Q: How can a nanobody grip a patch of mostly nonpolar side chains and loop backbone, with little charge to pair against? The target is thioredoxin from Anaplasma.

Target sequence: MAHVTEIGDSDFADKVERKSGIVVVDFWAPWCGPCVAFAPQLDKIAERYSGKIDVYKLNVQDHQETPIKFGVSAVPTLIVFKNGVESARIVGVNLQQLLSAIDGAIGSQN

Starting nanobody: DVQLQESGGGLVQAGGSLRLSCAASGSLLGFYAVGWWRQAPGKEREFVARIIGGTTTDLADSVKGRFTISIDSAENTLALQMNRLKPEDTAVYYCFARLFNEYWGQGTQVTVSS

This is the structural model for those sequences.
């Protein structure tokens, strides 16, 4: 099973903002039922796109600076970053929208 | 972004019941707190009921035993069941949701006639 790494306020810049390529970040909280239920699907996405994207998750209960900076209004929110810049944002669980955003970011790297 | 829309307000006689609903553009379970506030003419907006962390309910003393708050996760609606209504319950009722920022609906009028 792919291992979606947790990141936080202290390493977000290095792992996401200063990273070339495509990075997906799942902003989640342990009290959020839909977030917890989505985790296995995120693992499958990380496996499916292995070598093409990086996938991280950030617990907004423990790390509040980053979600505030990016205007995270509710959890889960998944943000697709391309070369350190937000390319797409999915608020709530929407697997098809997330997959489309990832594929779009991959296709537009040219 | 986050949009909240109340419905179910109206005119009801004292002792009657009314059910308010709030539809949200994002999952209600994705906010740390969701709830209802109300504002009567000439008064400050006051707390009515909320759900914290999807599970913990909190009600104002003035509505305990009469009002029930719930989330219908399948319909993604926040409900306020109001029973044994009194004229002093007359107000505009506002849905709210909060993770970091507060989001408010436009309000729905509840009028309780004696």
């Amino acid at each position: 099973m792919a291992h979606v790494t947790e990141i936080g306020d202290s390493d977000f810049a290095d792992k996401v903002e200063r990273k070339s390529g495509i990075v997906v970040v799942d902003f989640w909280a342990p009290w959020c039922g839909p977030c917890v239920a989505f985790a296995p699907q995120l693992d499958k996405i990380a496996e499916r796109y292995s070598g093409k994207i990086d996938v991280y998750k950030l617990n907004v209960q423990d790390h509040q600076e980053t979600p505030i900076k990016f205007g995270v209004s509710a959890v889960p929110t998944l943000i697709v970053f391309k070369n350190g810049v937000e390319s797409a944002r999915i608020v709530g669980v929407n697997l098809q929208q997330l997959l489309s955003a990832i594929d779009g970011a991959i296709g537009s790297q040219n | 972004d986050v949009q909240l829309q109340e419905s179910g307000g109206g005119l009801v006689q004292a002792g009657g019941s009314l059910r308010l609903s709030c539809a949200a553009s994002g999952s209600l379970l994705g906010f740390y707190a969701v709830g209802w506030w109300r504002q009567a003419p000439g008064k400050e907006r006051e707390f009515v009921a909320r759900i914290i962390g999807g599970t913990t309910t909190d009600l104002a003393d003035s509505v305990k035993g009469r009002f029930t708050i719930s989330i219908d996760s399948a319909e993604n609606t926040l409900a306020l069941q109001m029973n044994r209504l009194k004229p002093e319950d007359t107000a505009v009722y506002y849905c709210f949701a909060r993770l970091f920022n507060e989001y408010w609906g436009q309000g729905t009028q509840v009028t309780v006639s004696s």

A: Such a surface generally calls for close shape matching and hydrogen bonds to the main chain. All structures and binding effects here come from computation, not experiment. Numbering is sequential along each chain, with no antibody scheme. Mutations are in the nanobody, and each step is compared with the parent, the best design so far.

Q: The first step is G30Y in CDR1, where Gly30 makes a backbone-to-backbone hydrogen bond with the target's Val75. What happens?

A: The variant is predicted to bind more weakly, and has no reliable pose. A large ring may be hard to accommodate in this parent's loop.

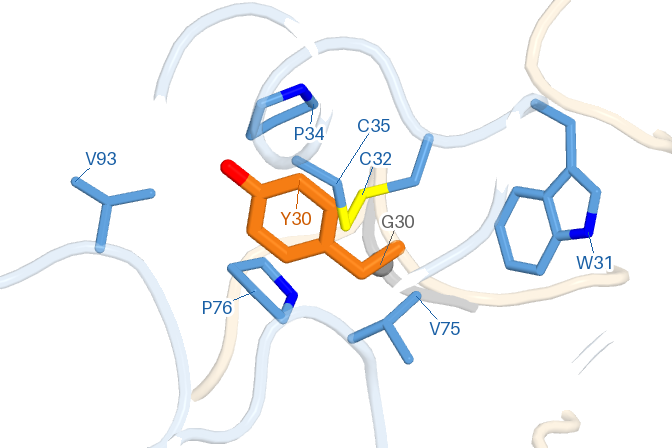
G30Y overlaid on the parent's pose near target Pro34 and Val75, with the old side chain gray, the new one orange and target residues blue. The close-ups each come from a single predicted structure, whose polar contacts are dashed; the text counts only contacts that most of the models share.

Q: What about L99Y in CDR3? Leu99 rests against the target's Trp31, Ser73 and Ala74.

A: Predicted affinity decreases. The docking is uncertain, but a rigid, hydroxyl-tipped ring may fit poorly where the smaller leucine sits.

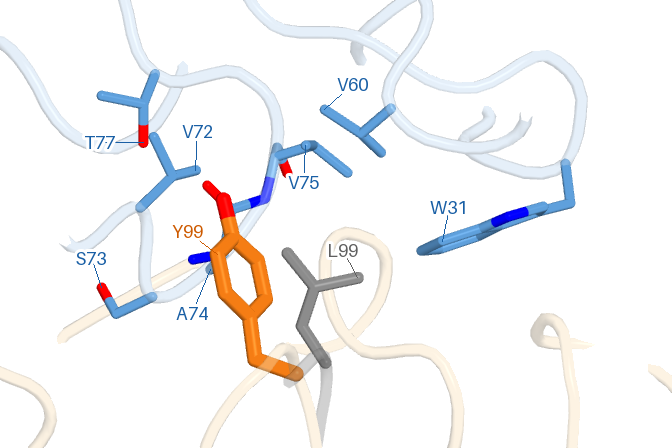
L99Y overlaid on the parent's pose beside target Trp31, Ser73 and Ala74.

Q: Next is F31Y+D58T. The binder's Phe31 touches target Ala74, while Asp58 in CDR2 has no consistent contact.

A: The pair is predicted to bind more tightly and becomes the parent. Tyr31 still meets Ala74, Thr58 has no regular partner, and binder Tyr103 loosens its contact with target Ser73. These contacts do not explain the gain, and this step cannot separate the two mutations.

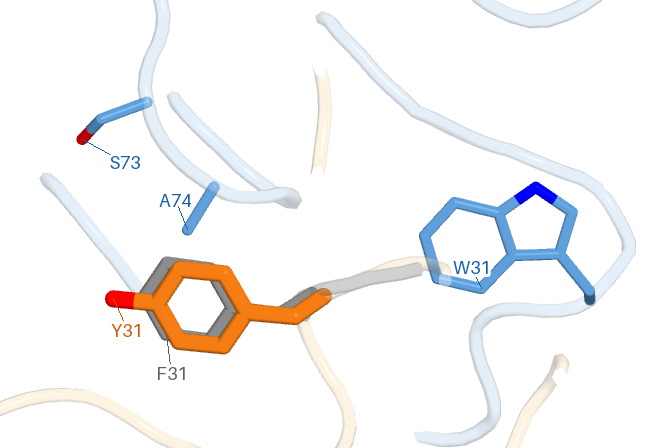
F31Y beside target Trp31, Ser73 and Ala74.

Q: And L99F+F100L? Leu99 now also touches target Val72, and Phe100 lies against target Val60 and the helix residues Gln64, Pro67 and Ile68.

A: Predicted affinity decreases sharply, leaving no dependable pose. The swap keeps both residues hydrophobic, so shape probably matters, though either mutation could be responsible.

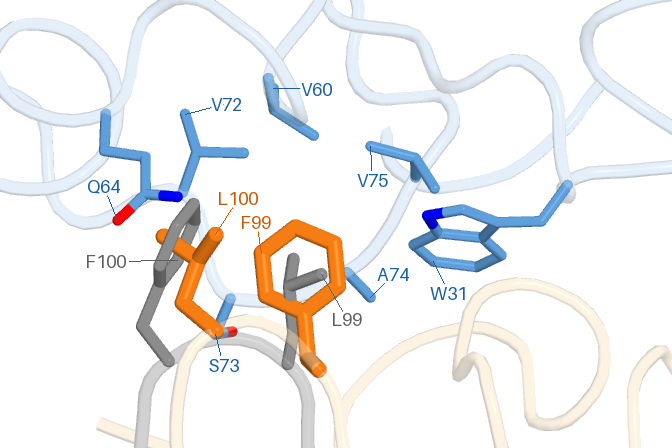
L99F+F100L with target Trp31, Val60, Gln64 and Val72.

Q: What does F100I do alone, at that contact with Val60 and the helix?

A: It is predicted to bind more weakly, with uncertain placement. Isoleucine is nonpolar, but probably cannot cover the surface that a flat ring spans.

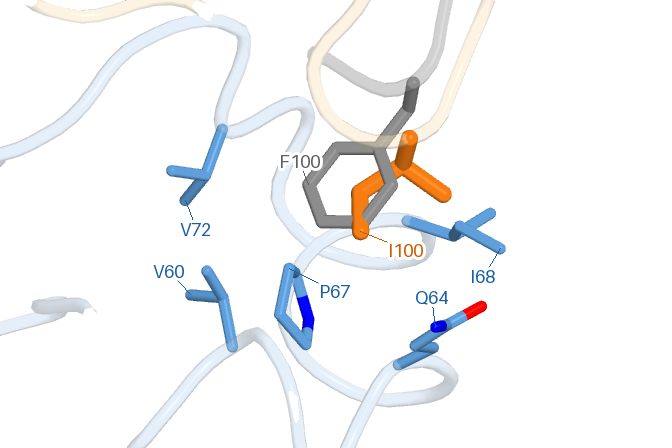
F100I among target Val60, Gln64, Pro67 and Ile68.

Q: Y31P+F100G replaces the rings facing target Ala74 and the helix. How does it fare?

A: It is predicted to bind far more weakly, and no clear pose emerges. Proline constrains the backbone and glycine removes a side chain entirely, so either could disrupt the fit.

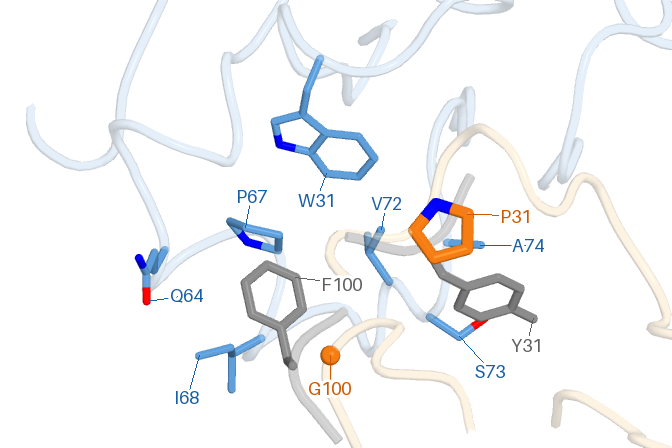
Y31P+F100G overlaid on the parent's pose near target Pro67, Ile68 and Ala74.

Q: In G53P+L99S, Gly53 of CDR2 only grazes target Trp31, while Leu99 lies against it and the Val72 to Ala74 stretch.

A: Predicted affinity decreases greatly, and the arrangement is unresolved. Small, polar serine would give up nonpolar packing, but proline might also distort CDR2.

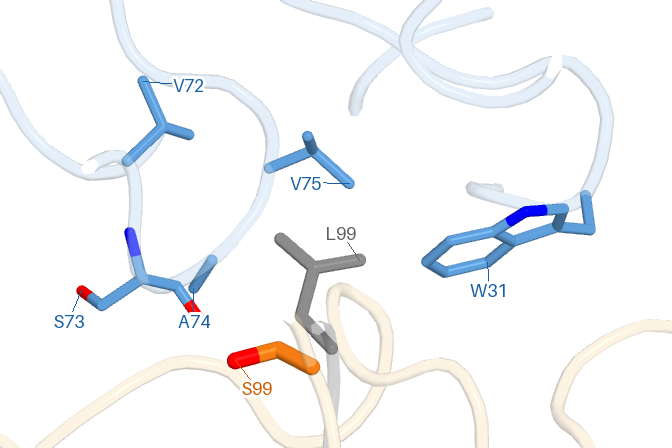
L99S overlaid on the parent's pose beside target Trp31, Val72 and Ala74.

Q: What if Y31L puts an aliphatic side chain where tyrosine meets target Ala74?

A: The variant is predicted to bind much more weakly and cannot be placed reliably. Hydrophobicity alone seems insufficient; a flat ring may lie better over the small alanine.

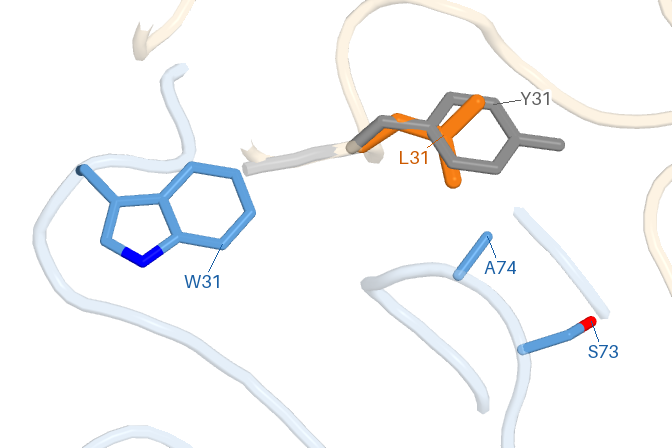
Y31L near target Trp31, Ser73 and Ala74.

Q: Y31H+F100T changes both the Ala74 contact and the helix contact. What follows?

A: Predicted affinity decreases steeply, with no trustworthy pose. Both replacements are smaller and more polar, which plausibly costs packing, but their shares are unknown.

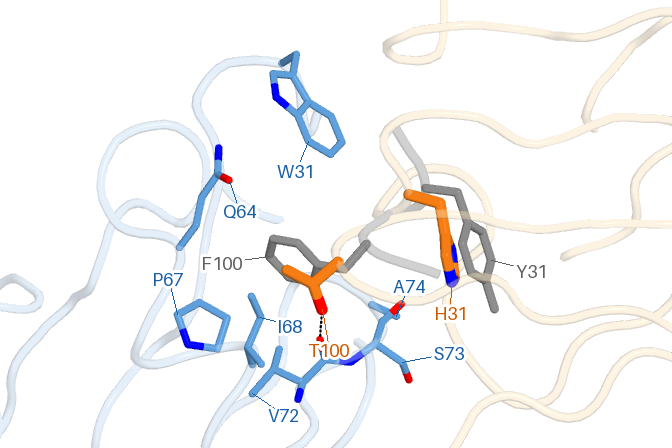
Y31H+F100T with target Gln64, Pro67, Ile68 and Ala74.

Q: And Y31H by itself, opposite target Ala74?

A: This too is predicted to bind far more weakly, so histidine suffices for a large loss. Its position is uncertain, but a small polar ring apparently cannot stand in for a six-membered one.

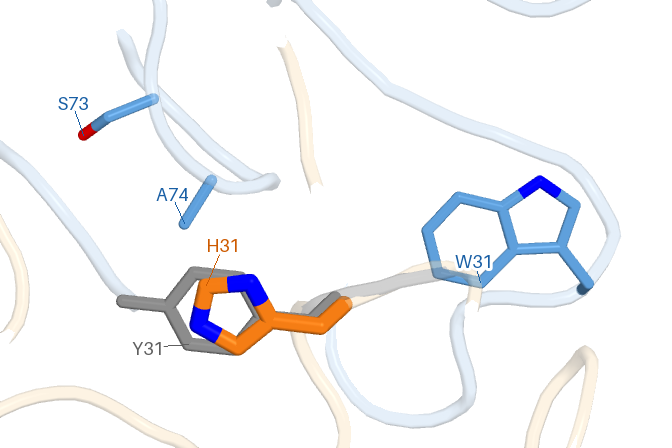
Y31H overlaid on the parent's pose near target Trp31 and Ala74.

Q: How about Y31R, at the same contact?

A: Predicted affinity decreases greatly, and the model settles on no pose. Arginine is flexible and charged, and Ala74 offers no countercharge.

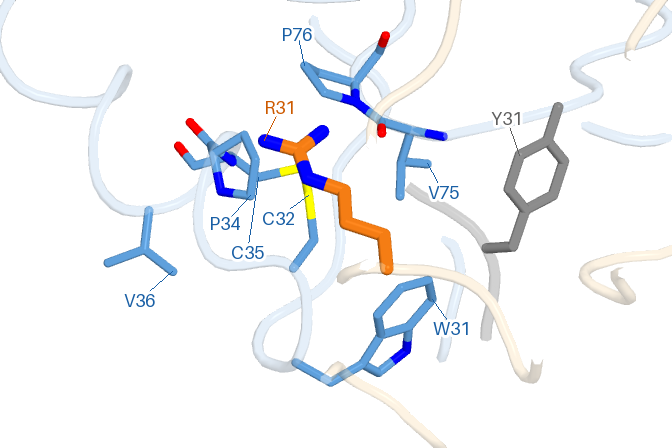
Y31R overlaid on the parent's pose, with target Trp31, Pro34 and Val75.

Q: Y31F removes just the hydroxyl from the ring touching target Ala74. Does that matter?

A: Predicted affinity is essentially unchanged, and the parent keeps Tyr31. Phenylalanine also packs against Ala74, so the ring seems to be what counts. This points to D58T in the earlier gain, by a route the contacts do not reveal.

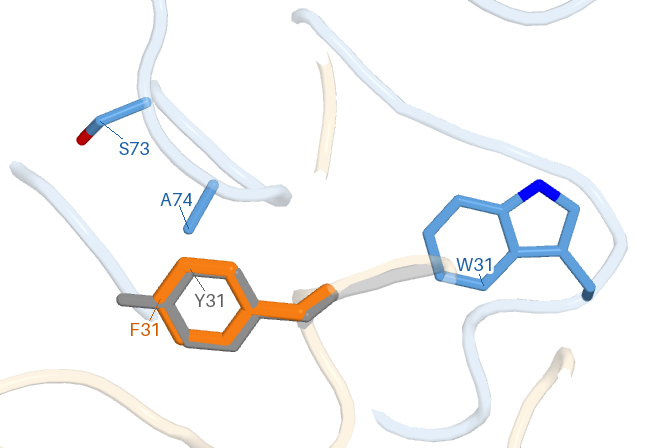
Y31F beside target Trp31, Ser73 and Ala74.

Q: What of Y31T+F100V, again at the Ala74 and helix contacts?

A: The pair is predicted to bind much more weakly, without a well-defined pose. Short, branched side chains probably cover too little, consistent with the single mutations at both positions.

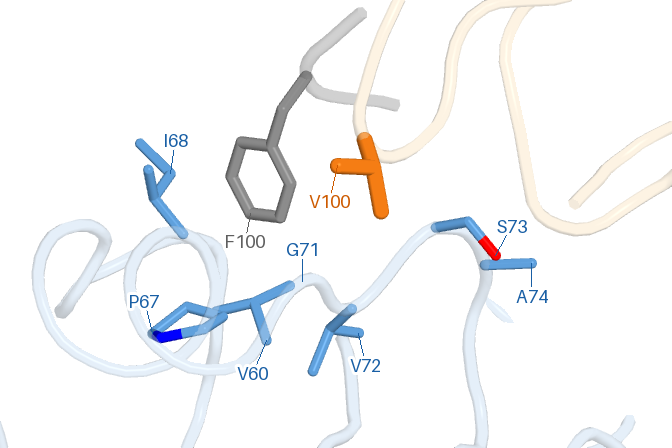
F100V overlaid on the parent's pose near target Val60, Pro67 and Ile68.

Q: Next is Y103F in CDR3, where Tyr103 only brushes target Ser73.

A: Predicted affinity increases greatly, and this becomes the parent. Phe103 packs against Ser73. Losing the hydroxyl may let the ring settle closer without the cost of stripping water from a polar group.

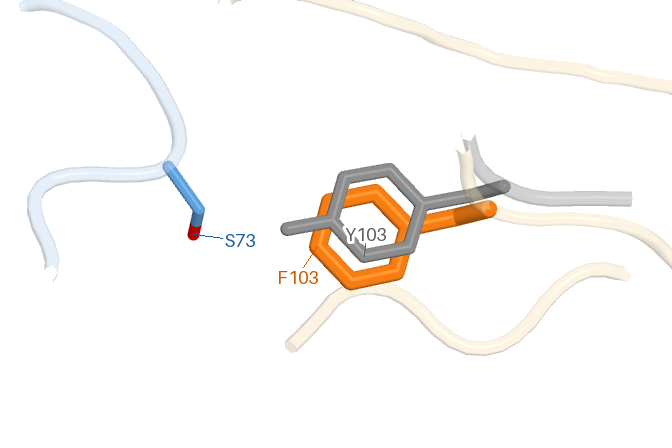
Y103F beside target Ser73.

Q: What does L99K do? In this parent, Leu99 touches target Trp31, Ser73 and Ala74.

A: It is predicted to bind far more weakly, and its docking is unclear. Lysine would likely bring an unpaired charge against a largely nonpolar surface.

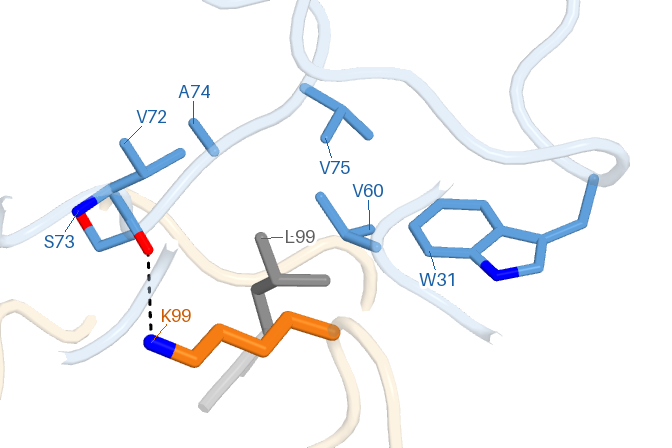
L99K with target Trp31, Val72, Ser73 and Ala74.

Q: And L29N in CDR1, where Leu29 leans on target Pro34?

A: Predicted affinity decreases. Asn29 keeps the contact, but its polar amide is probably a poorer partner for proline's hydrocarbon ring.

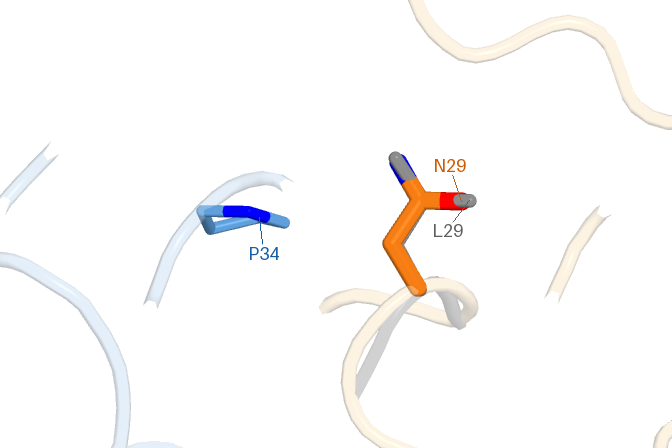
L29N beside target Pro34.

Q: F100W enlarges the ring lying against target Val60, Gln64, Pro67 and Ile68. What is the result?

A: The variant is predicted to bind much more weakly. Trp100 retains all those partners and even adds a hydrogen bond to the backbone of target Val72, so the contacts do not explain the loss. The larger ring may strain the fit.

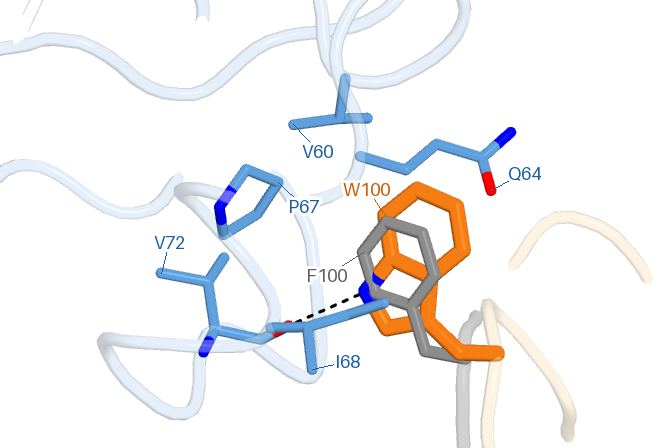
F100W among target Val60, Gln64, Pro67, Ile68 and Val72.

Q: What about Y32I? The binder's Tyr32 sits against the target's Trp31.

A: Predicted affinity decreases sharply, and no reliable pose remains. Isoleucine presumably cannot reproduce the broad contact between two aromatic side chains.

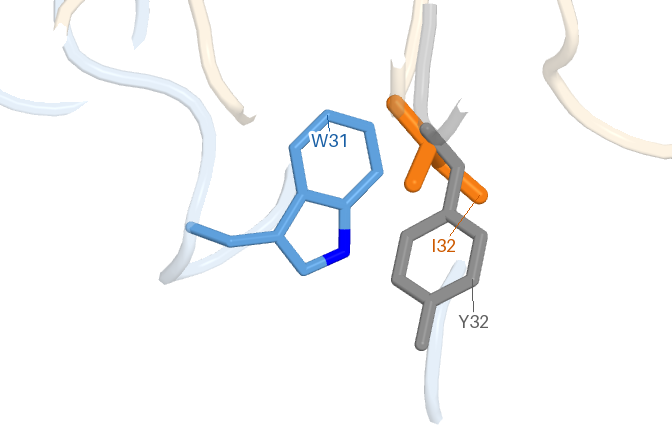
Y32I near target Trp31.

Q: What does G30Y do in the current parent, where Gly30 still bonds to the backbone of target Val75?

A: This time it is predicted to bind more tightly, and it is kept. Tyr30 preserves that bond, packs against target Pro34, Ala74, Val75, Pro76 and Gly92, and hydrogen-bonds to the backbone of Val93. Binder Leu99 also regains target Val72.

The mutation lowered predicted affinity in the starting design, so its effect depends on context. F31Y, D58T and Y103F together may stabilize a pose that accommodates the ring, though their separate roles are untested.

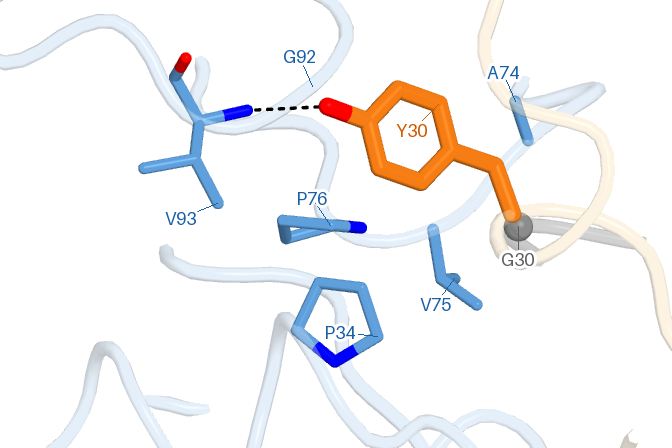
G30Y among target Pro34, Ala74, Val75, Pro76, Gly92 and Val93.

Q: Which design is best overall?

A: The one carrying G30Y+F31Y+D58T+Y103F. It is predicted to bind far more tightly than the start, with moderate confidence in the modelled interface.

Final nanobody: DVQLQESGGGLVQAGGSLRLSCAASGSLLYYYAVGWWRQAPGKEREFVARIIGGTTTTLADSVKGRFTISIDSAENTLALQMNRLKPEDTAVYYCFARLFNEFWGQGTQVTVSS

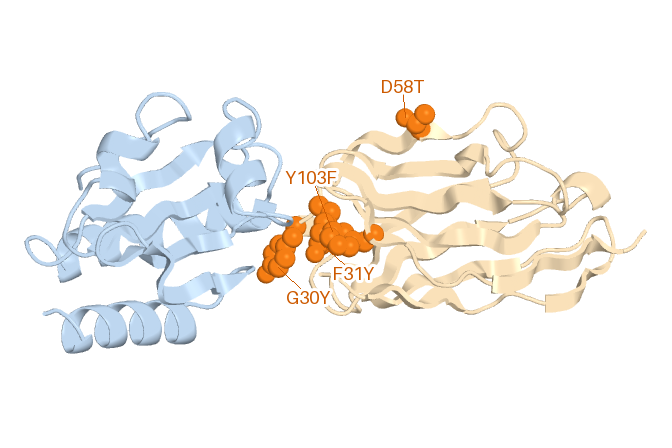
The final complex, with the target pale blue, the binder pale orange and side chains that differ from the start as orange spheres.

Q: What does this target want from a binder?

A: The predictions favor closely fitted nonpolar and aromatic side chains in CDR1 and CDR3. In CDR1, that means leucine at 29 against target Pro34, phenylalanine or tyrosine at 31 over Ala74, and tyrosine at 32 against Trp31. Tyrosine at 30 adds packing and a hydrogen bond to the target's backbone, but is favored only with the other retained mutations.

In CDR3, they favor leucine at 99 between target Trp31 and the Val72 to Ala74 stretch, phenylalanine at 100 against Val60 and the helix, and phenylalanine at 103 on Ser73. Threonine at 58 appears helpful without a steady contact.

They disfavor charge at binder positions 31 and 99, a polar amide at 29, and smaller replacements for the rings at 31, 32 and 100. Extra bulk at 99 or 100 is also best avoided, even when it brings another hydrogen bond.